# Minibinder design against a PepSY domain-containing protein

The target is a PepSY domain-containing protein from Bacteroidota.

Target sequence: MENDEIKTFFTNEALARFASAQGKTVEKVVCHLWQNKSQPDVVVEVIDNVELHFMDKQKLTIGCNADGDGLDAIAYNYKEAAMALEKEFEGKIRVYAIDASTTKMWTEVIGKTLKLVKIEKENGQYKSNALLLDFDTEKREIEVNPLDGIIIDYYDEEGVYQPFVDDGT

Starting binder: MKLKIEKGKNRLQVIYYRDGIEVISSFKLPNLDVESYRVEAIVDEKYDIARIIIKDDDGNILKKFGLIFFDDDTKEV

All structures and changes in binding described here are computed, not measured.

## Step 1: p.Lys64Ile

The predicted effect of p.Lys64Ile is that binding gets much weaker. In strand 6 of the binder, Lys64 lies against target Tyr155 and forms a salt bridge with target Glu157. Isoleucine cannot pair with an acid, but the variant has no reliable placement on the target, so the cause is uncertain. The starting design remains the parent.

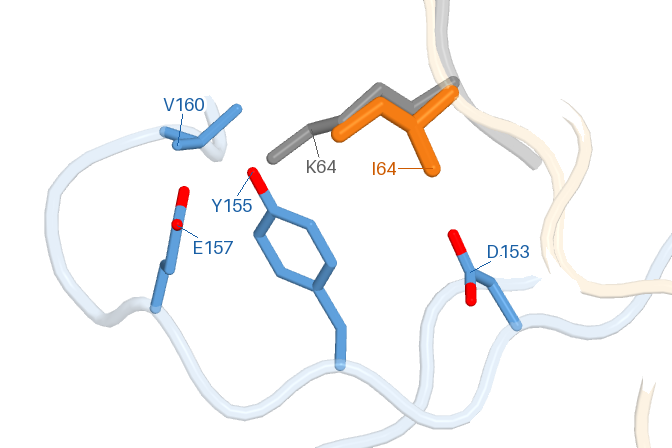
The p.Lys64Ile variant laid onto the parent's pose, with the old side chain gray, the new one orange, and target Asp153, Tyr155, Glu157 and Val160 blue. Dashes in these pictures mark polar contacts in a single prediction; a bond that most other predictions lack is treated as absent in the text.

## Step 2: p.Ile24Val

The p.Ile24Val swap is predicted to help binding. This strand 3 position makes backbone hydrogen bonds with target Val43 and Glu45. Valine, also β-branched and suited to a strand, keeps them and still rests on target Val44, but no longer reaches target Val42. These contacts do not explain the gain. The variant becomes the parent.

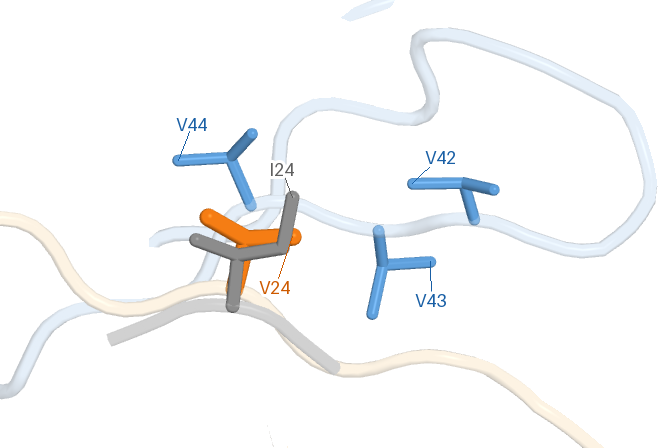
The p.Ile24Val swap beside target Val42, Val43 and Val44.

## Step 3: p.Ile21Glu and p.Val77Ile

With p.Ile21Glu and p.Val77Ile, the design is expected to be a weaker binder than the parent. In binder strand 3, Glu21 trades packing against target Asp41 for a salt bridge with target Lys37, while binder Val23 loses contact with target Val43 and Glu45. At the binder's C-terminus, Ile77 keeps valine's contacts with target Ala97, Ile98 and Asp99 and adds Val30. Looser strand packing may outweigh the additions, though neither swap is tested alone. Both are dropped.

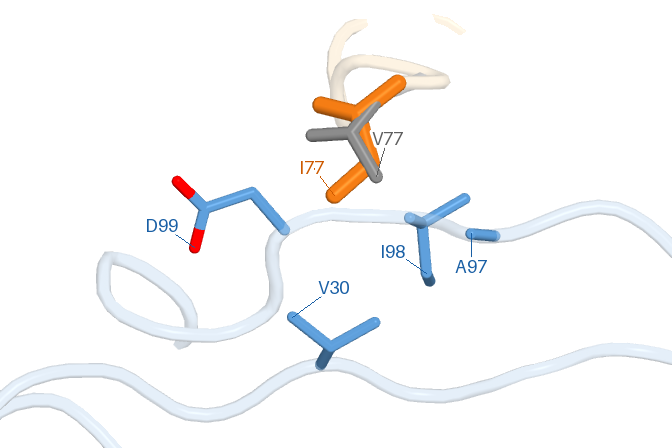
The p.Val77Ile swap among target Val30, Ala97, Ile98 and Asp99.

## Step 4: p.Lys46His and p.Ile49Ser

The computed affinity of the p.Lys46His and p.Ile49Ser variant improves greatly over the parent. Binder loop residue Lys46 only grazes target Lys104, a like charge, whereas His46 hydrogen-bonds to target Glu108. In binder strand 5, the small Ser49 gives up most of isoleucine's packing against target Asp153 and Tyr154.

Nearby, binder Tyr47 gains a hydrogen bond to target Glu138, and binder Arg51 moves its hydrogen bond from the side chain of target Tyr154 to its backbone. The region may settle into a better polar fit, but the credit cannot be divided between the swaps. Both are carried forward.

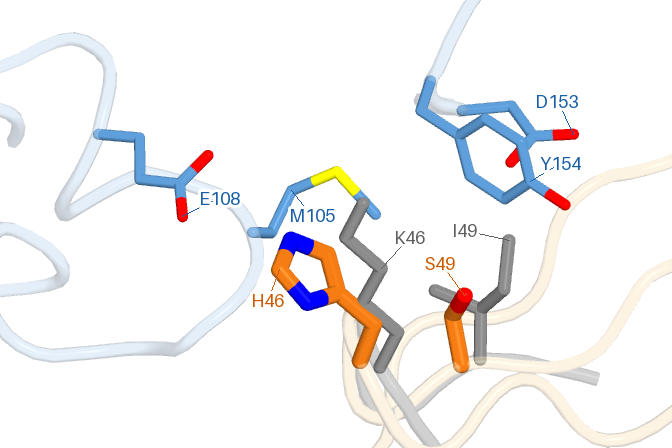
The p.Lys46His and p.Ile49Ser swaps with target Met105, Glu108, Asp153 and Tyr154.

## Step 5: p.His46Asp and p.Phe70Trp

Together, p.His46Asp and p.Phe70Trp are expected to make binding much weaker. Binder Asp46 loses the hydrogen bond to target Glu108, which may repel it. In the binder's last loop, Trp70 keeps phenylalanine's hydrophobic partners, target Leu33, Ile47 and Ile98, and adds Cys31 and Ala100. Binder Asp44 also lets go of target Tyr154. The new charge, the larger ring or both could be responsible, and the parent stays.

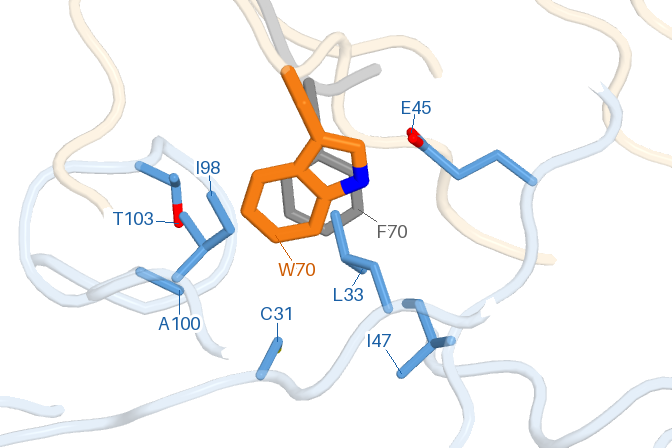
The p.Phe70Trp swap near target Cys31, Leu33, Ile47, Ile98 and Ala100.

## Step 6: p.Val24Ile

The p.Val24Ile swap is predicted to be about neutral for binding. It restores packing against target Val42 and leaves the backbone pairing intact. Valine's advantage in step 2 therefore seems to depend on the rest of the binder. The parent keeps Val24.

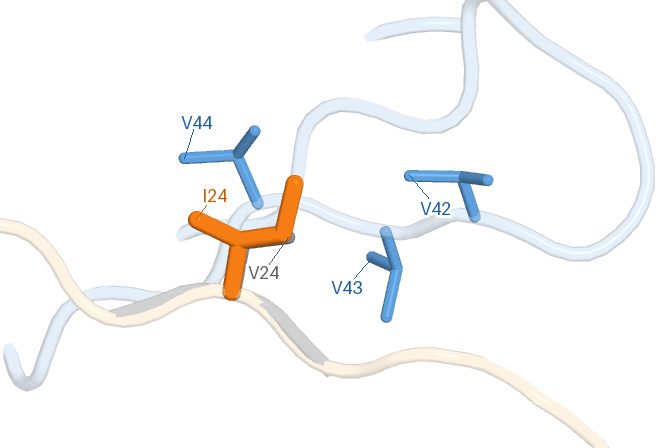
The p.Val24Ile swap beside target Val42, Val43 and Val44.

## Step 7: p.Lys63Ile

As a variant of the parent, p.Lys63Ile is modelled as a far weaker binder. Lys63, in binder strand 6, forms a salt bridge with target Glu143, while the shorter, uncharged isoleucine finds no lasting partner. Hydrogen bonds from binder Ser26 and Lys28 to target Asn145, and from binder Tyr47 to target Glu138, also disappear. The charge pair may help align a wider area, and Lys63 is retained.

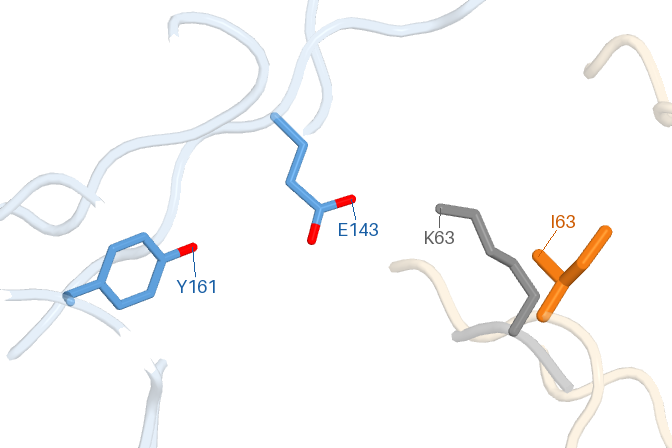
The p.Lys63Ile swap with target Glu143 and Tyr161.

## Step 8: p.Tyr47Arg

The computed affinity of the p.Tyr47Arg variant declines sharply relative to the parent. Binder loop residue Tyr47 sits against target Met105, Arg140 and Tyr154 and hydrogen-bonds to Glu138. Arginine touches only target Lys104, and binder Asp44 loses target Tyr154. The site probably suits a flat ring with a polar tip better than a flexible cation. The swap is dropped.

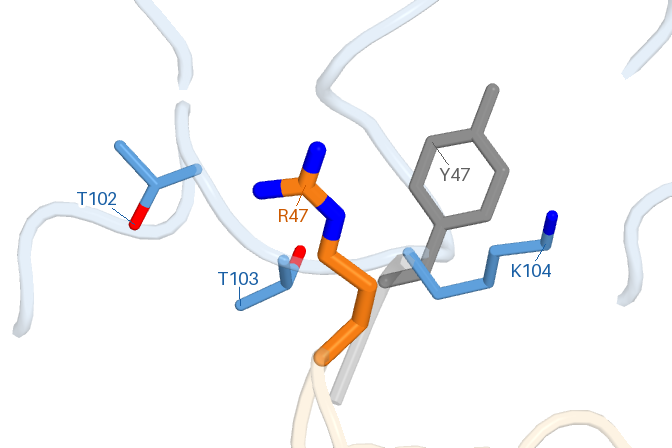
The p.Tyr47Arg swap near target Thr102, Thr103 and Lys104, with the parent laid onto the variant's pose.

## Step 9: p.Lys64Ile

On the current parent, p.Lys64Ile is predicted to make binding much weaker. Here binder Lys64 only brushes target Glu143 and Gly159, and Ile64 only brushes target Asp153, so the contacts do not explain the loss. The salt bridge seen in step 1 is already absent and cannot account for both results. Lys64 stays.

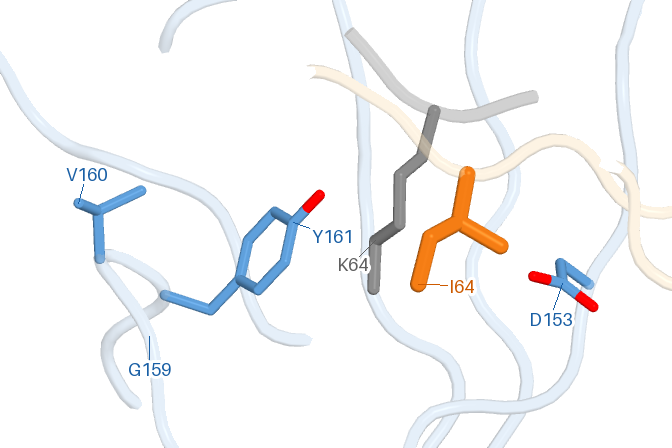
The p.Lys64Ile swap with target Asp153, Gly159, Val160 and Tyr161.

## Step 10: p.Arg51Tyr

The p.Arg51Tyr swap is predicted to hurt binding severely. From binder strand 5, Arg51 forms salt bridges with target Asp153 and Asp156, lies along target Tyr154 and hydrogen-bonds to its backbone. The tyrosine variant cannot be positioned with confidence, plausibly because this acidic stretch needs a positive partner. The parent is unchanged.

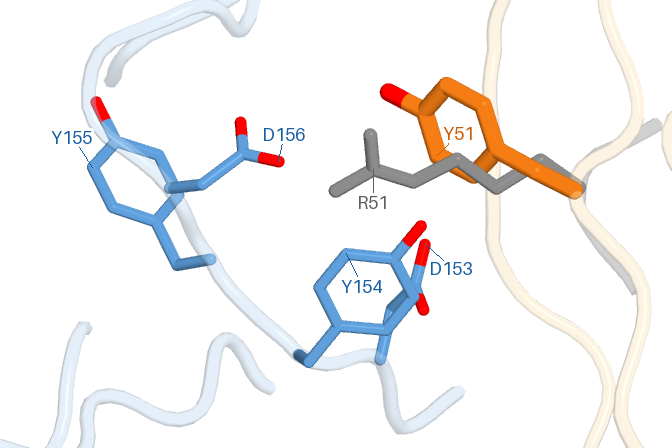
The p.Arg51Tyr variant laid onto the parent's pose beside target Asp153, Tyr154, Tyr155 and Asp156.

## Step 11: p.Val24Ile and p.Glu45Lys

With p.Val24Ile and p.Glu45Lys, the design is expected to be a far weaker binder, and its docking is uncertain. In the parent, the backbone of binder loop residue Glu45 hydrogen-bonds to target Lys104, so a lysine here could bring like charges together. Since p.Val24Ile alone is about neutral on this parent, the charge reversal is the likelier cause. Neither swap is kept.

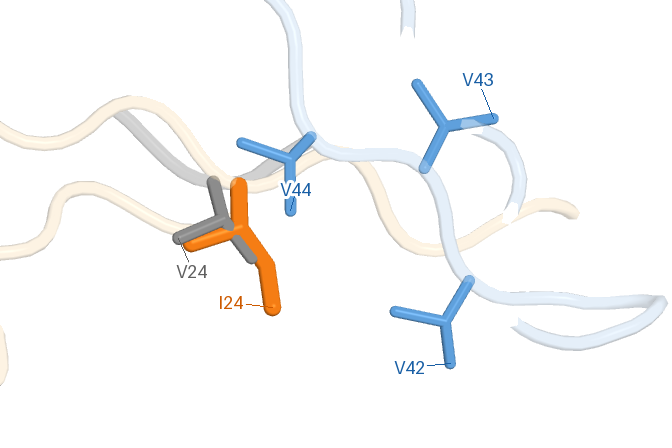
The p.Val24Ile swap with target Val42, Val43 and Val44.

## Step 12: p.Tyr47His

The p.Tyr47His variant's modelled affinity falls far below the parent's. Binder His47 holds no stable contact, giving up the packing around target Met105 and the hydrogen bond to target Glu138. Binder Asp44 again loses target Tyr154. An aromatic ring alone seems insufficient, perhaps because histidine lacks tyrosine's reach and hydrophobic surface. Tyr47 stays.

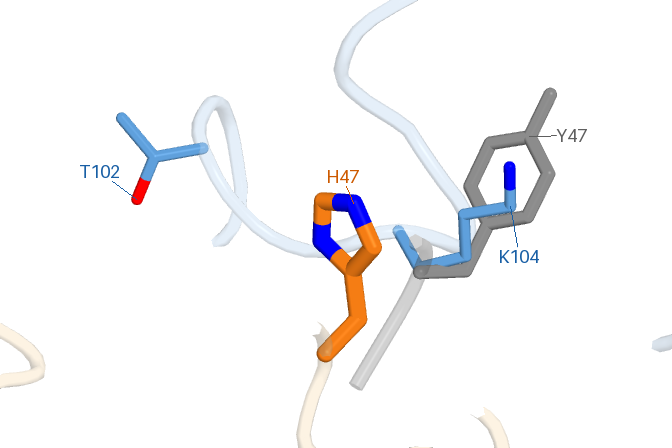
The p.Tyr47His swap near target Thr102 and Lys104, with the parent laid onto the variant's pose.

## Step 13: p.Lys28Ser and p.Phe70Pro

Combining p.Lys28Ser with p.Phe70Pro is expected to make binding much weaker. In binder strand 3, Ser28 keeps the backbone hydrogen bond to target Asn145 and replaces packing against target Pro146 with a hydrogen bond to its backbone. Binder Pro70 still touches target Leu33 and Ile98 but misses Ile47. The whole binder shifts, and its Val23 loses contact. Proline may underfill the hydrophobic patch or constrain the loop, though its effect is not isolated. Both swaps are dropped.

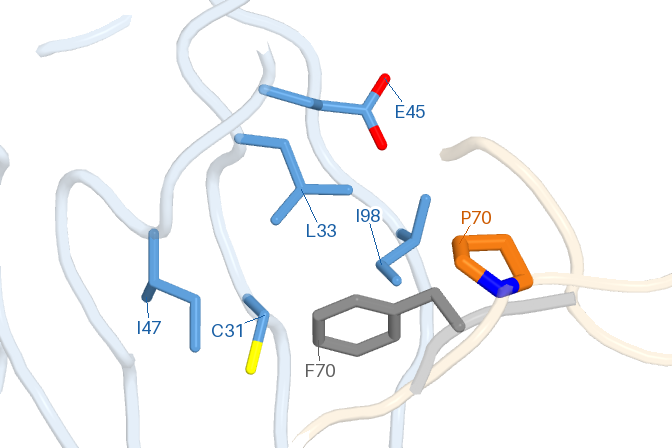
The p.Phe70Pro swap among target Cys31, Leu33, Glu45, Ile47 and Ile98.

## Step 14: p.His46Arg and p.Tyr47Lys

The p.His46Arg and p.Tyr47Lys swaps are predicted to hurt binding greatly. Binder Arg46 loses target Glu108 and merely skims target Lys104, while binder Lys47 keeps none of tyrosine's contacts. Despite the nearby acids, added positive charge may sit poorly close to target Lys104 and Arg140. Losing tyrosine could also be enough, as steps 8 and 12 suggest. The parent stands.

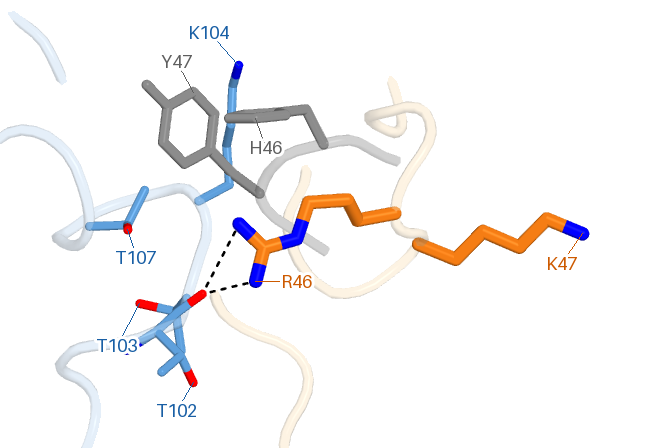
The p.His46Arg and p.Tyr47Lys swaps near target Thr102, Thr103, Lys104 and Thr107, with the parent laid onto the variant's pose.

## Step 15: p.Arg18Ala and p.Tyr47Glu

The variant carrying p.Arg18Ala and p.Tyr47Glu is modelled as a far weaker binder, with no dependable bound arrangement. Alanine cannot make the salt bridge from Arg18, in binder strand 2, to target Glu45. Binder Glu47 lacks the ring and would put an acid near target Glu138. Because other single swaps at position 47 are already costly, Arg18's own contribution remains unknown. Neither swap is kept.

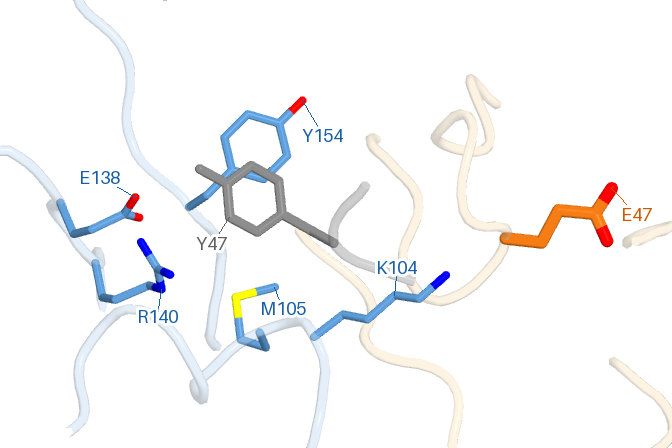
The p.Tyr47Glu swap laid onto the parent's pose among target Lys104, Met105, Glu138, Arg140 and Tyr154.

## What the target wants from a binder

The best design comes from step 4 and carries p.Ile24Val, p.Lys46His and p.Ile49Ser. It is predicted to bind far better than the start, with a confidently modelled interface.

Final binder: MKLKIEKGKNRLQVIYYRDGIEVVSSFKLPNLDVESYRVEAIVDEHYDSARIIIKDDDGNILKKFGLIFFDDDTKEV

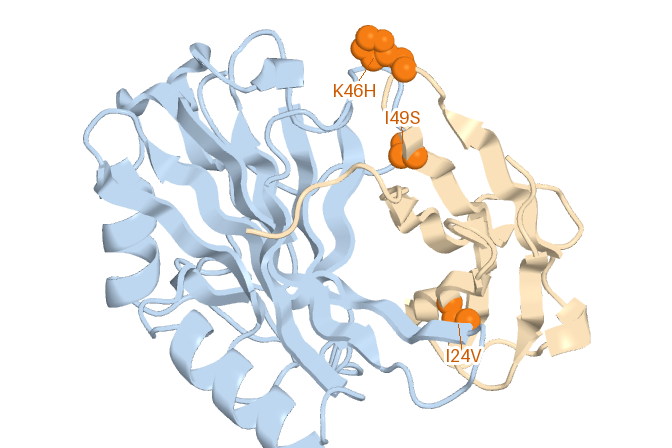
The final complex, with the target pale blue, the binder pale orange and side chains that differ from the start as orange spheres.

The predictions favor a binder whose residues 22 to 24 pair with the backbone of target Asp41, Val43 and Glu45, with valine or isoleucine at position 24. They favor binder Tyr47 against target Met105, Glu138, Arg140 and Tyr154, flanked by the combination of a hydrogen-bonding His46 and a small Ser49.

They also favor positive side chains facing target acids: binder Arg51 at Asp153 and Asp156, and binder Lys63 at Glu143. Lysine is preferred to isoleucine at binder position 64, for unclear reasons. Binder Arg18 at target Glu45 and binder Phe70 on target Leu33, Ile47 and Ile98 look worth keeping, although each is changed only alongside another swap.

The predictions argue against replacing binder Tyr47 with smaller or charged residues, removing the charge at 51 or 63 and, less certainly, placing lysine at 45 or a charged residue at 46. Extra packing elsewhere does not appear to make up for lost contacts at these sites.